Mutating a minibinder against a sterol-binding domain-containing protein

The target is a sterol-binding domain-containing protein from Ahrensiaceae.

Target sequence, possibly a single domain: MSQTRPADPTVRQIIAAMPERFNAEVAGPLKAIIQFRLDGEQGGEWYADIADGKCALIEGRRDDASITLKMAAATYVDMVMGRITGQNAFFTRKLTYKGDISLAIRLHKLFRPPEAAELEASA

Starting minibinder: SGFYKFSKEQNEVLFELMDKLFDYIDGDIDISELKKFLKKHEKILKKVLKPFFKQLREWVKDDPELLKLYKKFIKIVEKNVKGVDLDDD

This is the structural model for those sequences.
């Protein structure tokens, strides 16, 4: 069973902060459902509903997702904390995608990296 | 924008290509199975490989280890799909 360190934010804290990290300028007119499937401790399913320059995070599953990301919850925390990049996670097979591959590649530009203060405040 | 948009079928083939390339490098499939996949989708791949690998290069260019793997993928694909030139570095 994987555990986060005491200093790491929880998956739920990170997910809750995700809309604030959304880059509306990069998204432009993008309309997409991005499904997250996180495995293991703190795992679960959430989706980002992107439209009109806004991003909402909803717990649950959508059958019509534009893209689905699958990874261990610990990998997701590591990505958010800057320990690995999404590119590295994909190329080491810690992160898999299904759906629109160009959107998958673009995702790192849609959500800015979190700053330490944002993660500490969310913790 | 540098963002290339692929159709649903093109996306499915590209994701399967990545899986096959990983599996081949890891030794989970042999060259015969990889070639069978490449031949099956040859028409689609010839249309999408160059813009796809161009996007991948921009994605990985700042990570030397990922760029090394990217170049390995390029060599495998160019050797086994005739008439494509994916990287002119």
């Amino acid at each position: 069973m994987s555990q986060t360190r005491p200093a790491d934010p929880t998956v739920r804290q990170i997910i809750a902060a995700m809309p604030e990290r959304f880059n509306a300028e990069v998204a432009g007119p993008l309309k997409a459902i991005i499904q997250f499937r996180l495995d293991g401790e703190q795992g679960g399913e959430w989706y980002a509903d992107i439209a009109d320059g806004k991003c909402a995070l909803i717990e649950g599953r959508r059958d019509d997702a534009s893209i689905t990301l699958k990874m261990a919850a610990a990998t997701y925390v590591d990505m958010v904390m800057g320990r690995i990049t999404g590119q590295n996670a994909f190329f080491t097979r810690k992160l898999t995608y299904k759906g629109d591959i160009s959107l998958a590649i673009r995702l790192h530009k849609l959500f800015r990296p979190p700053e330490a203060a944002e993660l500490e405040a969310s913790a | 924008s540098g963002f290339y948009k692929f159709s649903k079928e093109q996306n499915e083939v590209l994701f399967e290509l990545m899986d096959k390339l990983f599996d081949y490098i890891d030794g989970d499939i042999d060259i015969s199975e990889l070639k069978k996949f490449l031949k099956k989708h040859e028409k689609i791949l010839k249309k999408v490989l160059k813009p796809f690998f161009k996007q991948l290069r921009e994605w990985v260019k700042d990570d030397p280890e990922l760029l090394k793997l990217y170049k390995k993928f390029i060599k495998i694909v160019e050797k086994n799909v005739k008439g494509v030139d994916l990287d002119d570095d």

All structures and changes in binding described here come from computation, and none has been measured.

The first trial is N11D, in helix 1 of the binder. Asn11 lies against the target's Gly99 and Asp100 and hydrogen bonds to the backbone of Ile101. Predicted binding is weaker, so the starting design remains the template for the next mutation. The mutant cannot be placed reliably on the target. A negative charge beside Asp100 may be unwelcome, but there is no dependable structure to check that against.

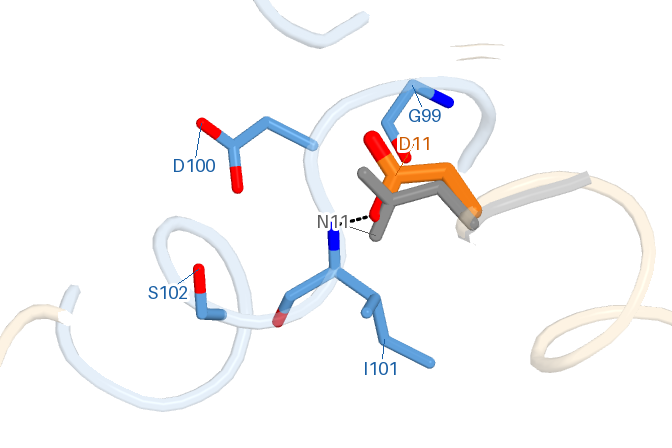
N11D beside target residues Gly99, Asp100, Ile101 and Ser102, with the old side chain in gray, the new one in orange and the target's residues in blue. Dashes in these pictures mark polar contacts in a single prediction; the description keeps to bonds found in a majority of the models.

Next comes Q55M in helix 2, where Gln55 hydrogen bonds to the target's Ser102. This is expected to enhance affinity greatly, and the mutant becomes the template. Met55 gives up the hydrogen bond but rests against Ser102 and reaches the target's Ile105. Covering that nonpolar side chain is probably worth more than a polar contact that water could also supply.

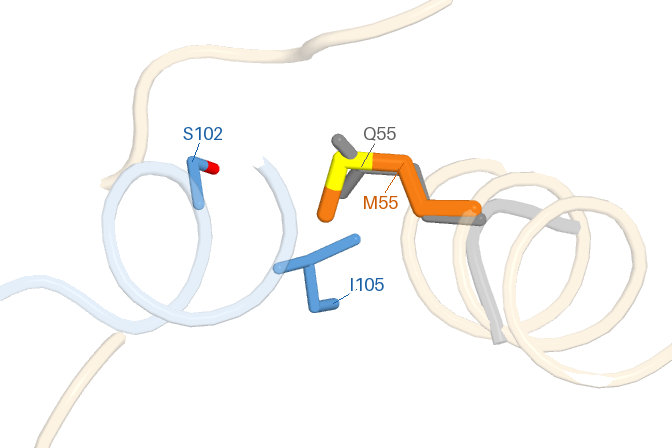
Q55M with the target's Ser102 and Ile105.

In helix 3, L69I alters a leucine that touches the target's Phe91. The mutation is predicted to be beneficial and is carried forward with Q55M. Ile69 has the same partner, so the contacts alone do not explain the gain, though branching closer to the backbone may fit the ring better.

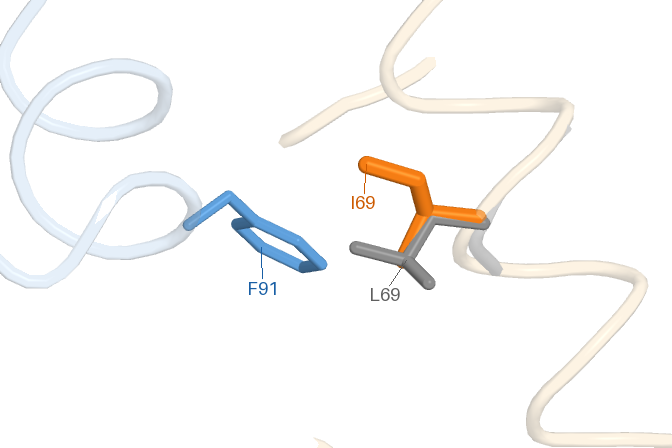
L69I next to the target's Phe91.

M18W replaces a helix 1 methionine that sits against the target's Phe90 and Phe91. Predicted binding is much weaker than for the template. Trp18 still touches both rings, and the binder's Phe15 gains a contact with target Lys98, but binder Phe22 loses Phe90 and binder Phe73 loses Phe91. The rigid indole seems to crowd its neighbors out of a cluster that accommodates flexible methionine.

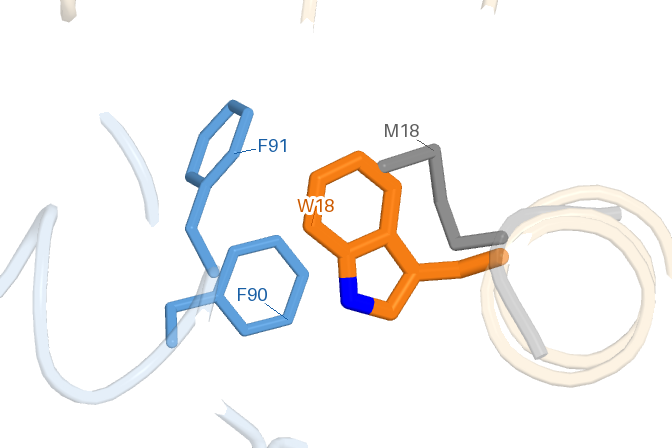
M18W with Phe90 and Phe91 of the target.

Trial 5 is W59D, in helix 2. Trp59 contacts the target's Gln87, Phe90, Phe91 and Ile105, and makes hydrogen bonds involving backbone atoms with Gln87 and Ile105. The change is predicted to be strongly deleterious. No trustworthy complex emerges, presumably because a short carboxylate cannot cover this broad, largely nonpolar surface and is costly to remove from water.

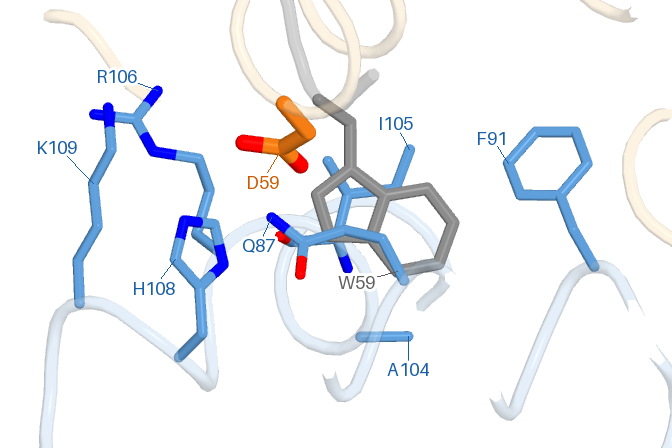
W59D among target residues including Gln87, Phe91 and Ile105.

L66E changes a helix 3 leucine that leans on the target's Gln87, Asn88 and Phe91. It is expected to reduce affinity sharply. Glu66 keeps Gln87 and Asn88 as neighbors and hydrogen bonds to target Thr85 and the Asn88 backbone, while binder Phe15 picks up target Gly99. Position 66 no longer touches Phe91, however, and the new hydrogen bonds apparently do not repay the loss of hydrophobic packing.

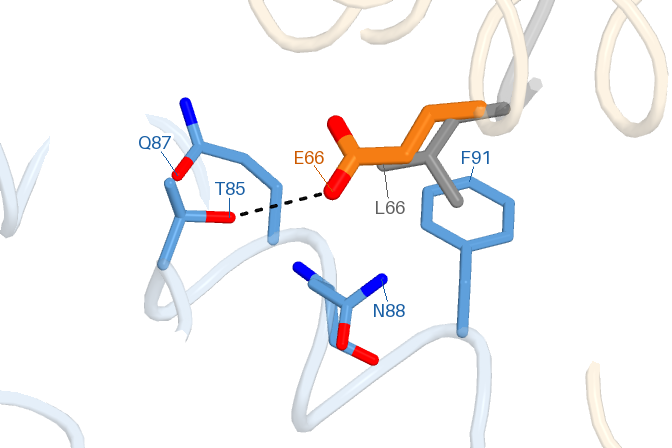
L66E with the target's Thr85, Gln87, Asn88 and Phe91.

F3N is in the binder's N-terminal loop, where Phe3 rests on the target's Ser102 and Arg106. The prediction is neutral, and the template keeps phenylalanine. Asn3 touches only Arg106, which suggests that the phenyl ring contributes little here.

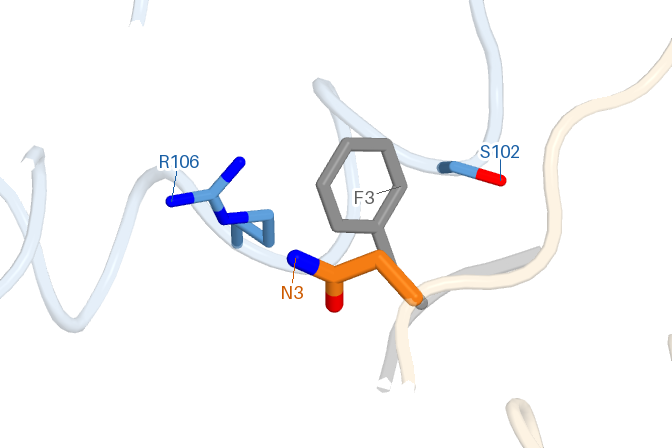
F3N near the target's Ser102 and Arg106.

L66N returns to the binder's Leu66 and its contacts with target Gln87, Asn88 and Phe91. Predicted binding is far weaker, and the bound arrangement is uncertain. Since uncharged asparagine suffers as glutamate does, the likely problem in both is the missing nonpolar side chain more than charge.

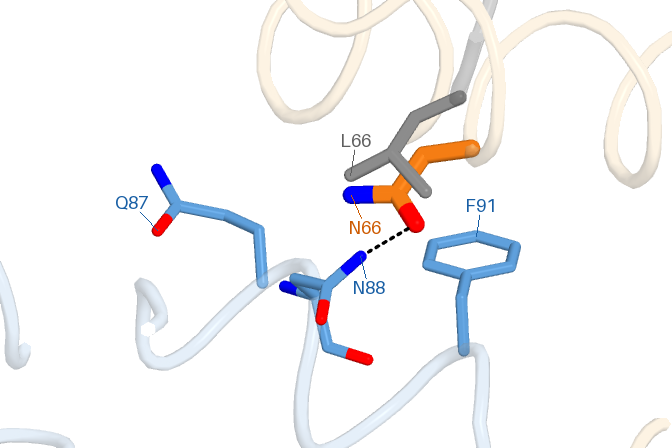
L66N with Gln87, Asn88 and Phe91 of the target.

With F3D, an aspartate takes the place of the ring lying on target Ser102 and Arg106. Expected affinity is about the same, so the mutation is not kept. Asp3 forms a salt bridge with Arg106, while the binder's Leu56 loses touch with target Phe91. These changes may cancel, or an ion pair on a loop may simply be worth little in water.

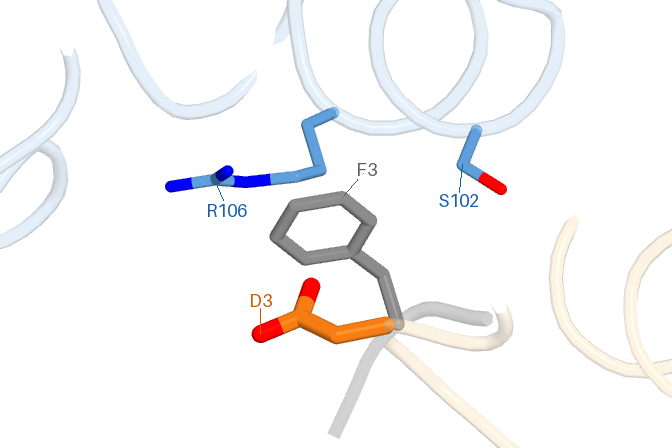
F3D alongside the target's Ser102 and Arg106.

Trial 10, F52Y, adds a hydroxyl to a helix 2 ring that contacts the target's Ile101. It is predicted to be highly deleterious. Tyr52 still meets Ile101, but the binder's Phe15 no longer does. One reading is that this nonpolar cluster has no room for a hydroxyl, and a neighbor shifts to admit it.

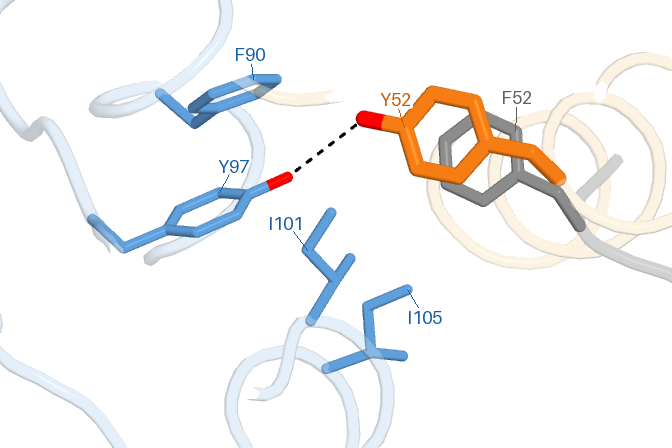
F52Y with target residues Phe90, Tyr97, Ile101 and Ile105.

One turn along the same helix, L56K swaps out a leucine that touches the target's Phe91. Predicted binding falls steeply. The model settles on no reliable binding geometry, plausibly because lysine would bring a charge into the hydrophobic surroundings of Phe91.

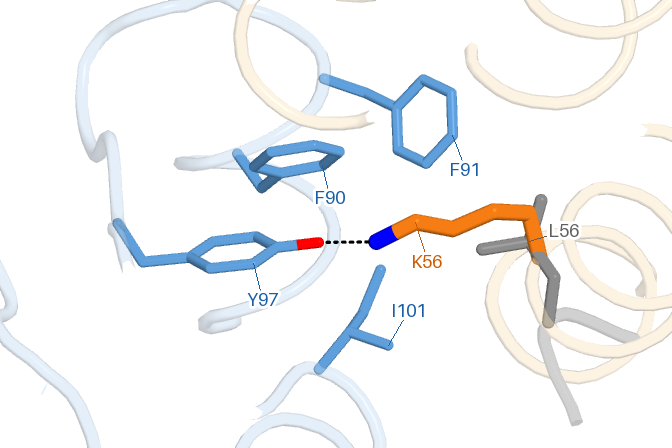
L56K with the target's Phe90, Phe91, Tyr97 and Ile101.

D26S is in helix 1, where Asp26 forms a salt bridge with the target's Arg93. This mutation is expected to reduce affinity. Ser26 makes no lasting contact with the target, and binder Phe73 also slips off target Phe91. The salt bridge appears useful even though the binder's Asp19 and Asp23 pair with the same arginine.

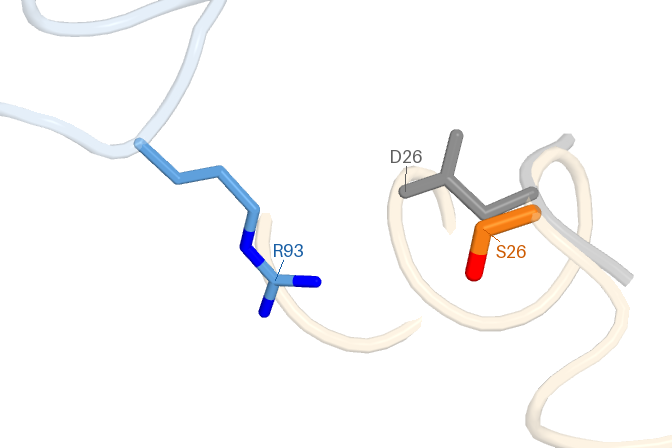
D26S and the target's Arg93.

Back in the N-terminal loop, F6R replaces a phenylalanine that lies against the target's Ile101. Predicted binding is much weaker, with no well-defined complex. Phe6 probably helps shield Ile101 from water, a role that suits a charged guanidinium group poorly.

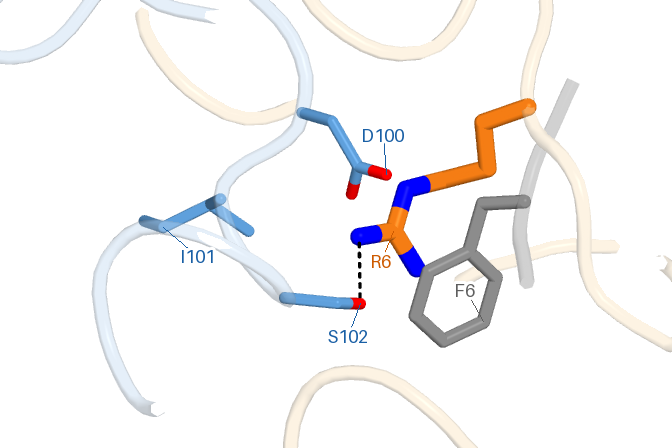
F6R near Asp100, Ile101 and Ser102 of the target.

F3Y puts a hydroxyl on the binder's Phe3, the ring touching target Ser102 and Arg106. Predicted binding is stronger, and F3Y joins Q55M and L69I in the template. Tyr3 keeps Arg106 and trades Ser102 for the target's Ile105. No new hydrogen bond appears, so the gain may come from a ring position that reaches Ile105, which phenylalanine, asparagine and aspartate all miss.

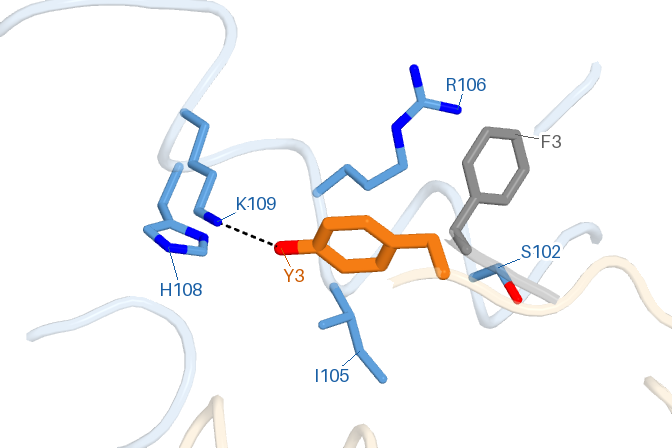
F3Y among target residues including Ser102, Ile105 and Arg106.

N11D is now tried on this template, in which Asn11 still touches target Gly99 and Asp100 and hydrogen bonds to the Ile101 backbone. Here it is predicted to be neutral, and asparagine stays. Asp11 preserves those contacts while sitting close to the like charge of Asp100. Any repulsion is evidently tolerable in this background, and the contacts do not explain why the starting design responds differently.

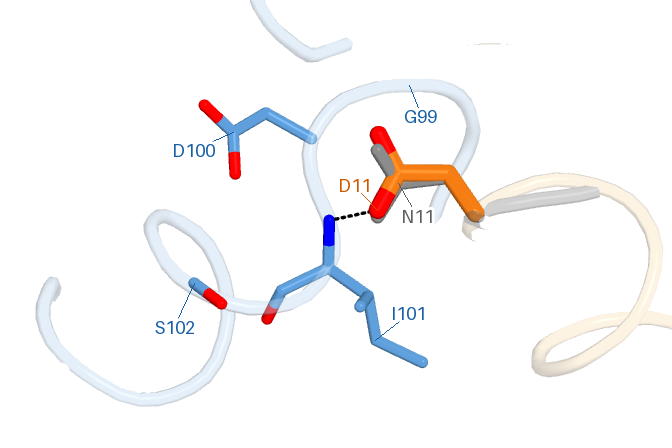
N11D on the current template, with the target's Gly99, Asp100, Ile101 and Ser102.

Y3W enlarges the loop residue that contacts the target's Ile105 and Arg106. The change is predicted to be deleterious, so tyrosine is retained. Trp3 keeps Arg106 and reaches target Leu103 and Leu110, but leaves Ile105. Elsewhere, binder Phe15 gains target Lys98, and binder Trp59 gains a hydrogen bond to the Ile105 backbone. The added contacts do not translate into a predicted gain, which fits the idea that tyrosine's advantage lies in packing against Ile105.

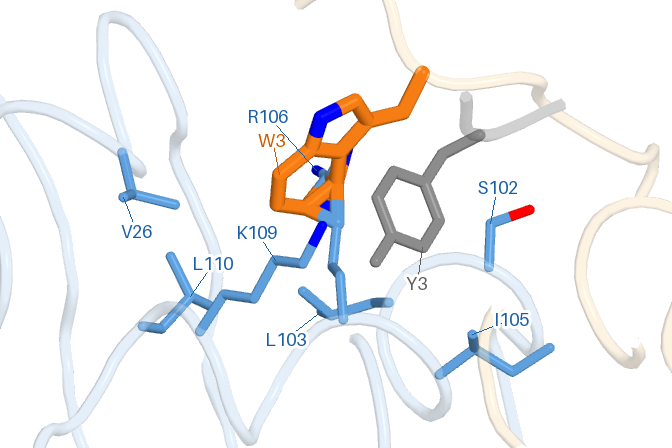
Y3W with target residues including Leu103, Ile105, Arg106 and Leu110.

N11Y puts an aromatic ring where the binder's Asn11 meets target Gly99, Asp100 and the Ile101 backbone. It is expected to reduce affinity greatly, and the binder's placement becomes unreliable. Tyrosine is probably too large to tuck against this loop and reproduce the hydrogen bond, whereas aspartate, close to asparagine in shape, can do so in at least one background.

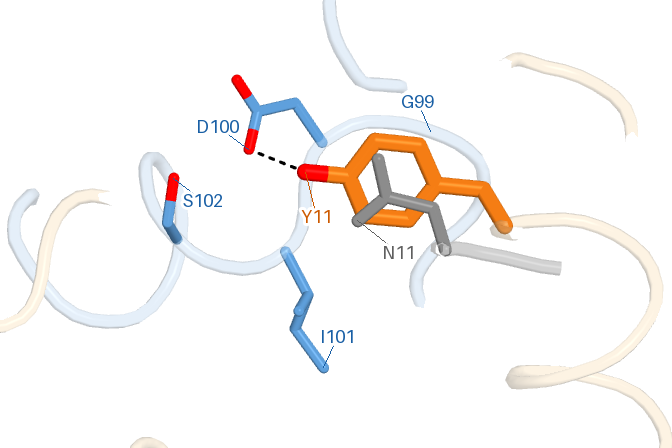
N11Y beside the target's Gly99, Asp100, Ile101 and Ser102.

The best design overall is F3Y+Q55M+L69I. Its predicted binding is much stronger than that of the starting design, and its interface is modelled with confidence.

Final sequence: SGYYKFSKEQNEVLFELMDKLFDYIDGDIDISELKKFLKKHEKILKKVLKPFFKMLREWVKDDPELLKIYKKFIKIVEKNVKGVDLDDD

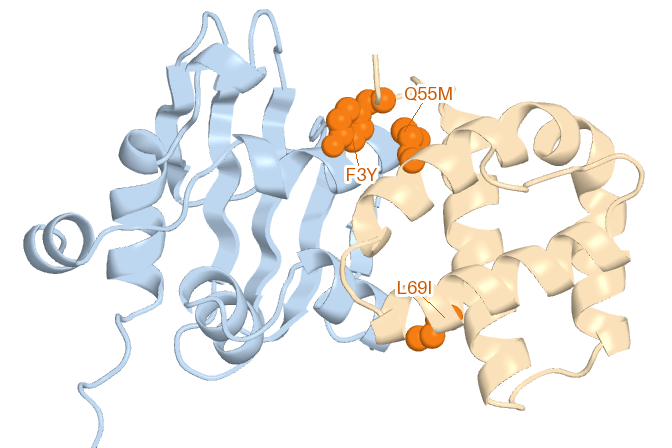
The whole final complex, with the target in pale blue, the binder in pale orange and the side chains changed by F3Y+Q55M+L69I as orange spheres.

The predictions favor a binder that fits nonpolar side chains closely around the target's Phe90, Phe91, Ile101 and Ile105. On the binder, Met18, Phe22, Leu56, Trp59, Val60, Leu66, Ile69 and Phe73 surround target Phe91, with isoleucine preferred over leucine at 69. The binder's Phe6, Leu14, Phe15 and Phe52 enclose target Ile101. Trp59 spans from the target's phenylalanines to its Ile105, and further coverage of Ile105 by methionine at binder position 55 and tyrosine at 3 goes with stronger predicted binding.

The favored polar features are a small side chain at binder position 11 that hydrogen bonds to the target's Ile101 backbone, with asparagine the safer choice, and acidic residues facing target Arg93 at binder positions 19, 23 and 26, of which only 26 is tested. Position 3 tolerates small polar residues but gains nothing from them. The predictions argue against charged or polar replacements at binder positions 6, 56, 59 and 66, even when new hydrogen bonds form, and against extra bulk in the form of tryptophan at 3 or 18 and tyrosine at 11 or 52.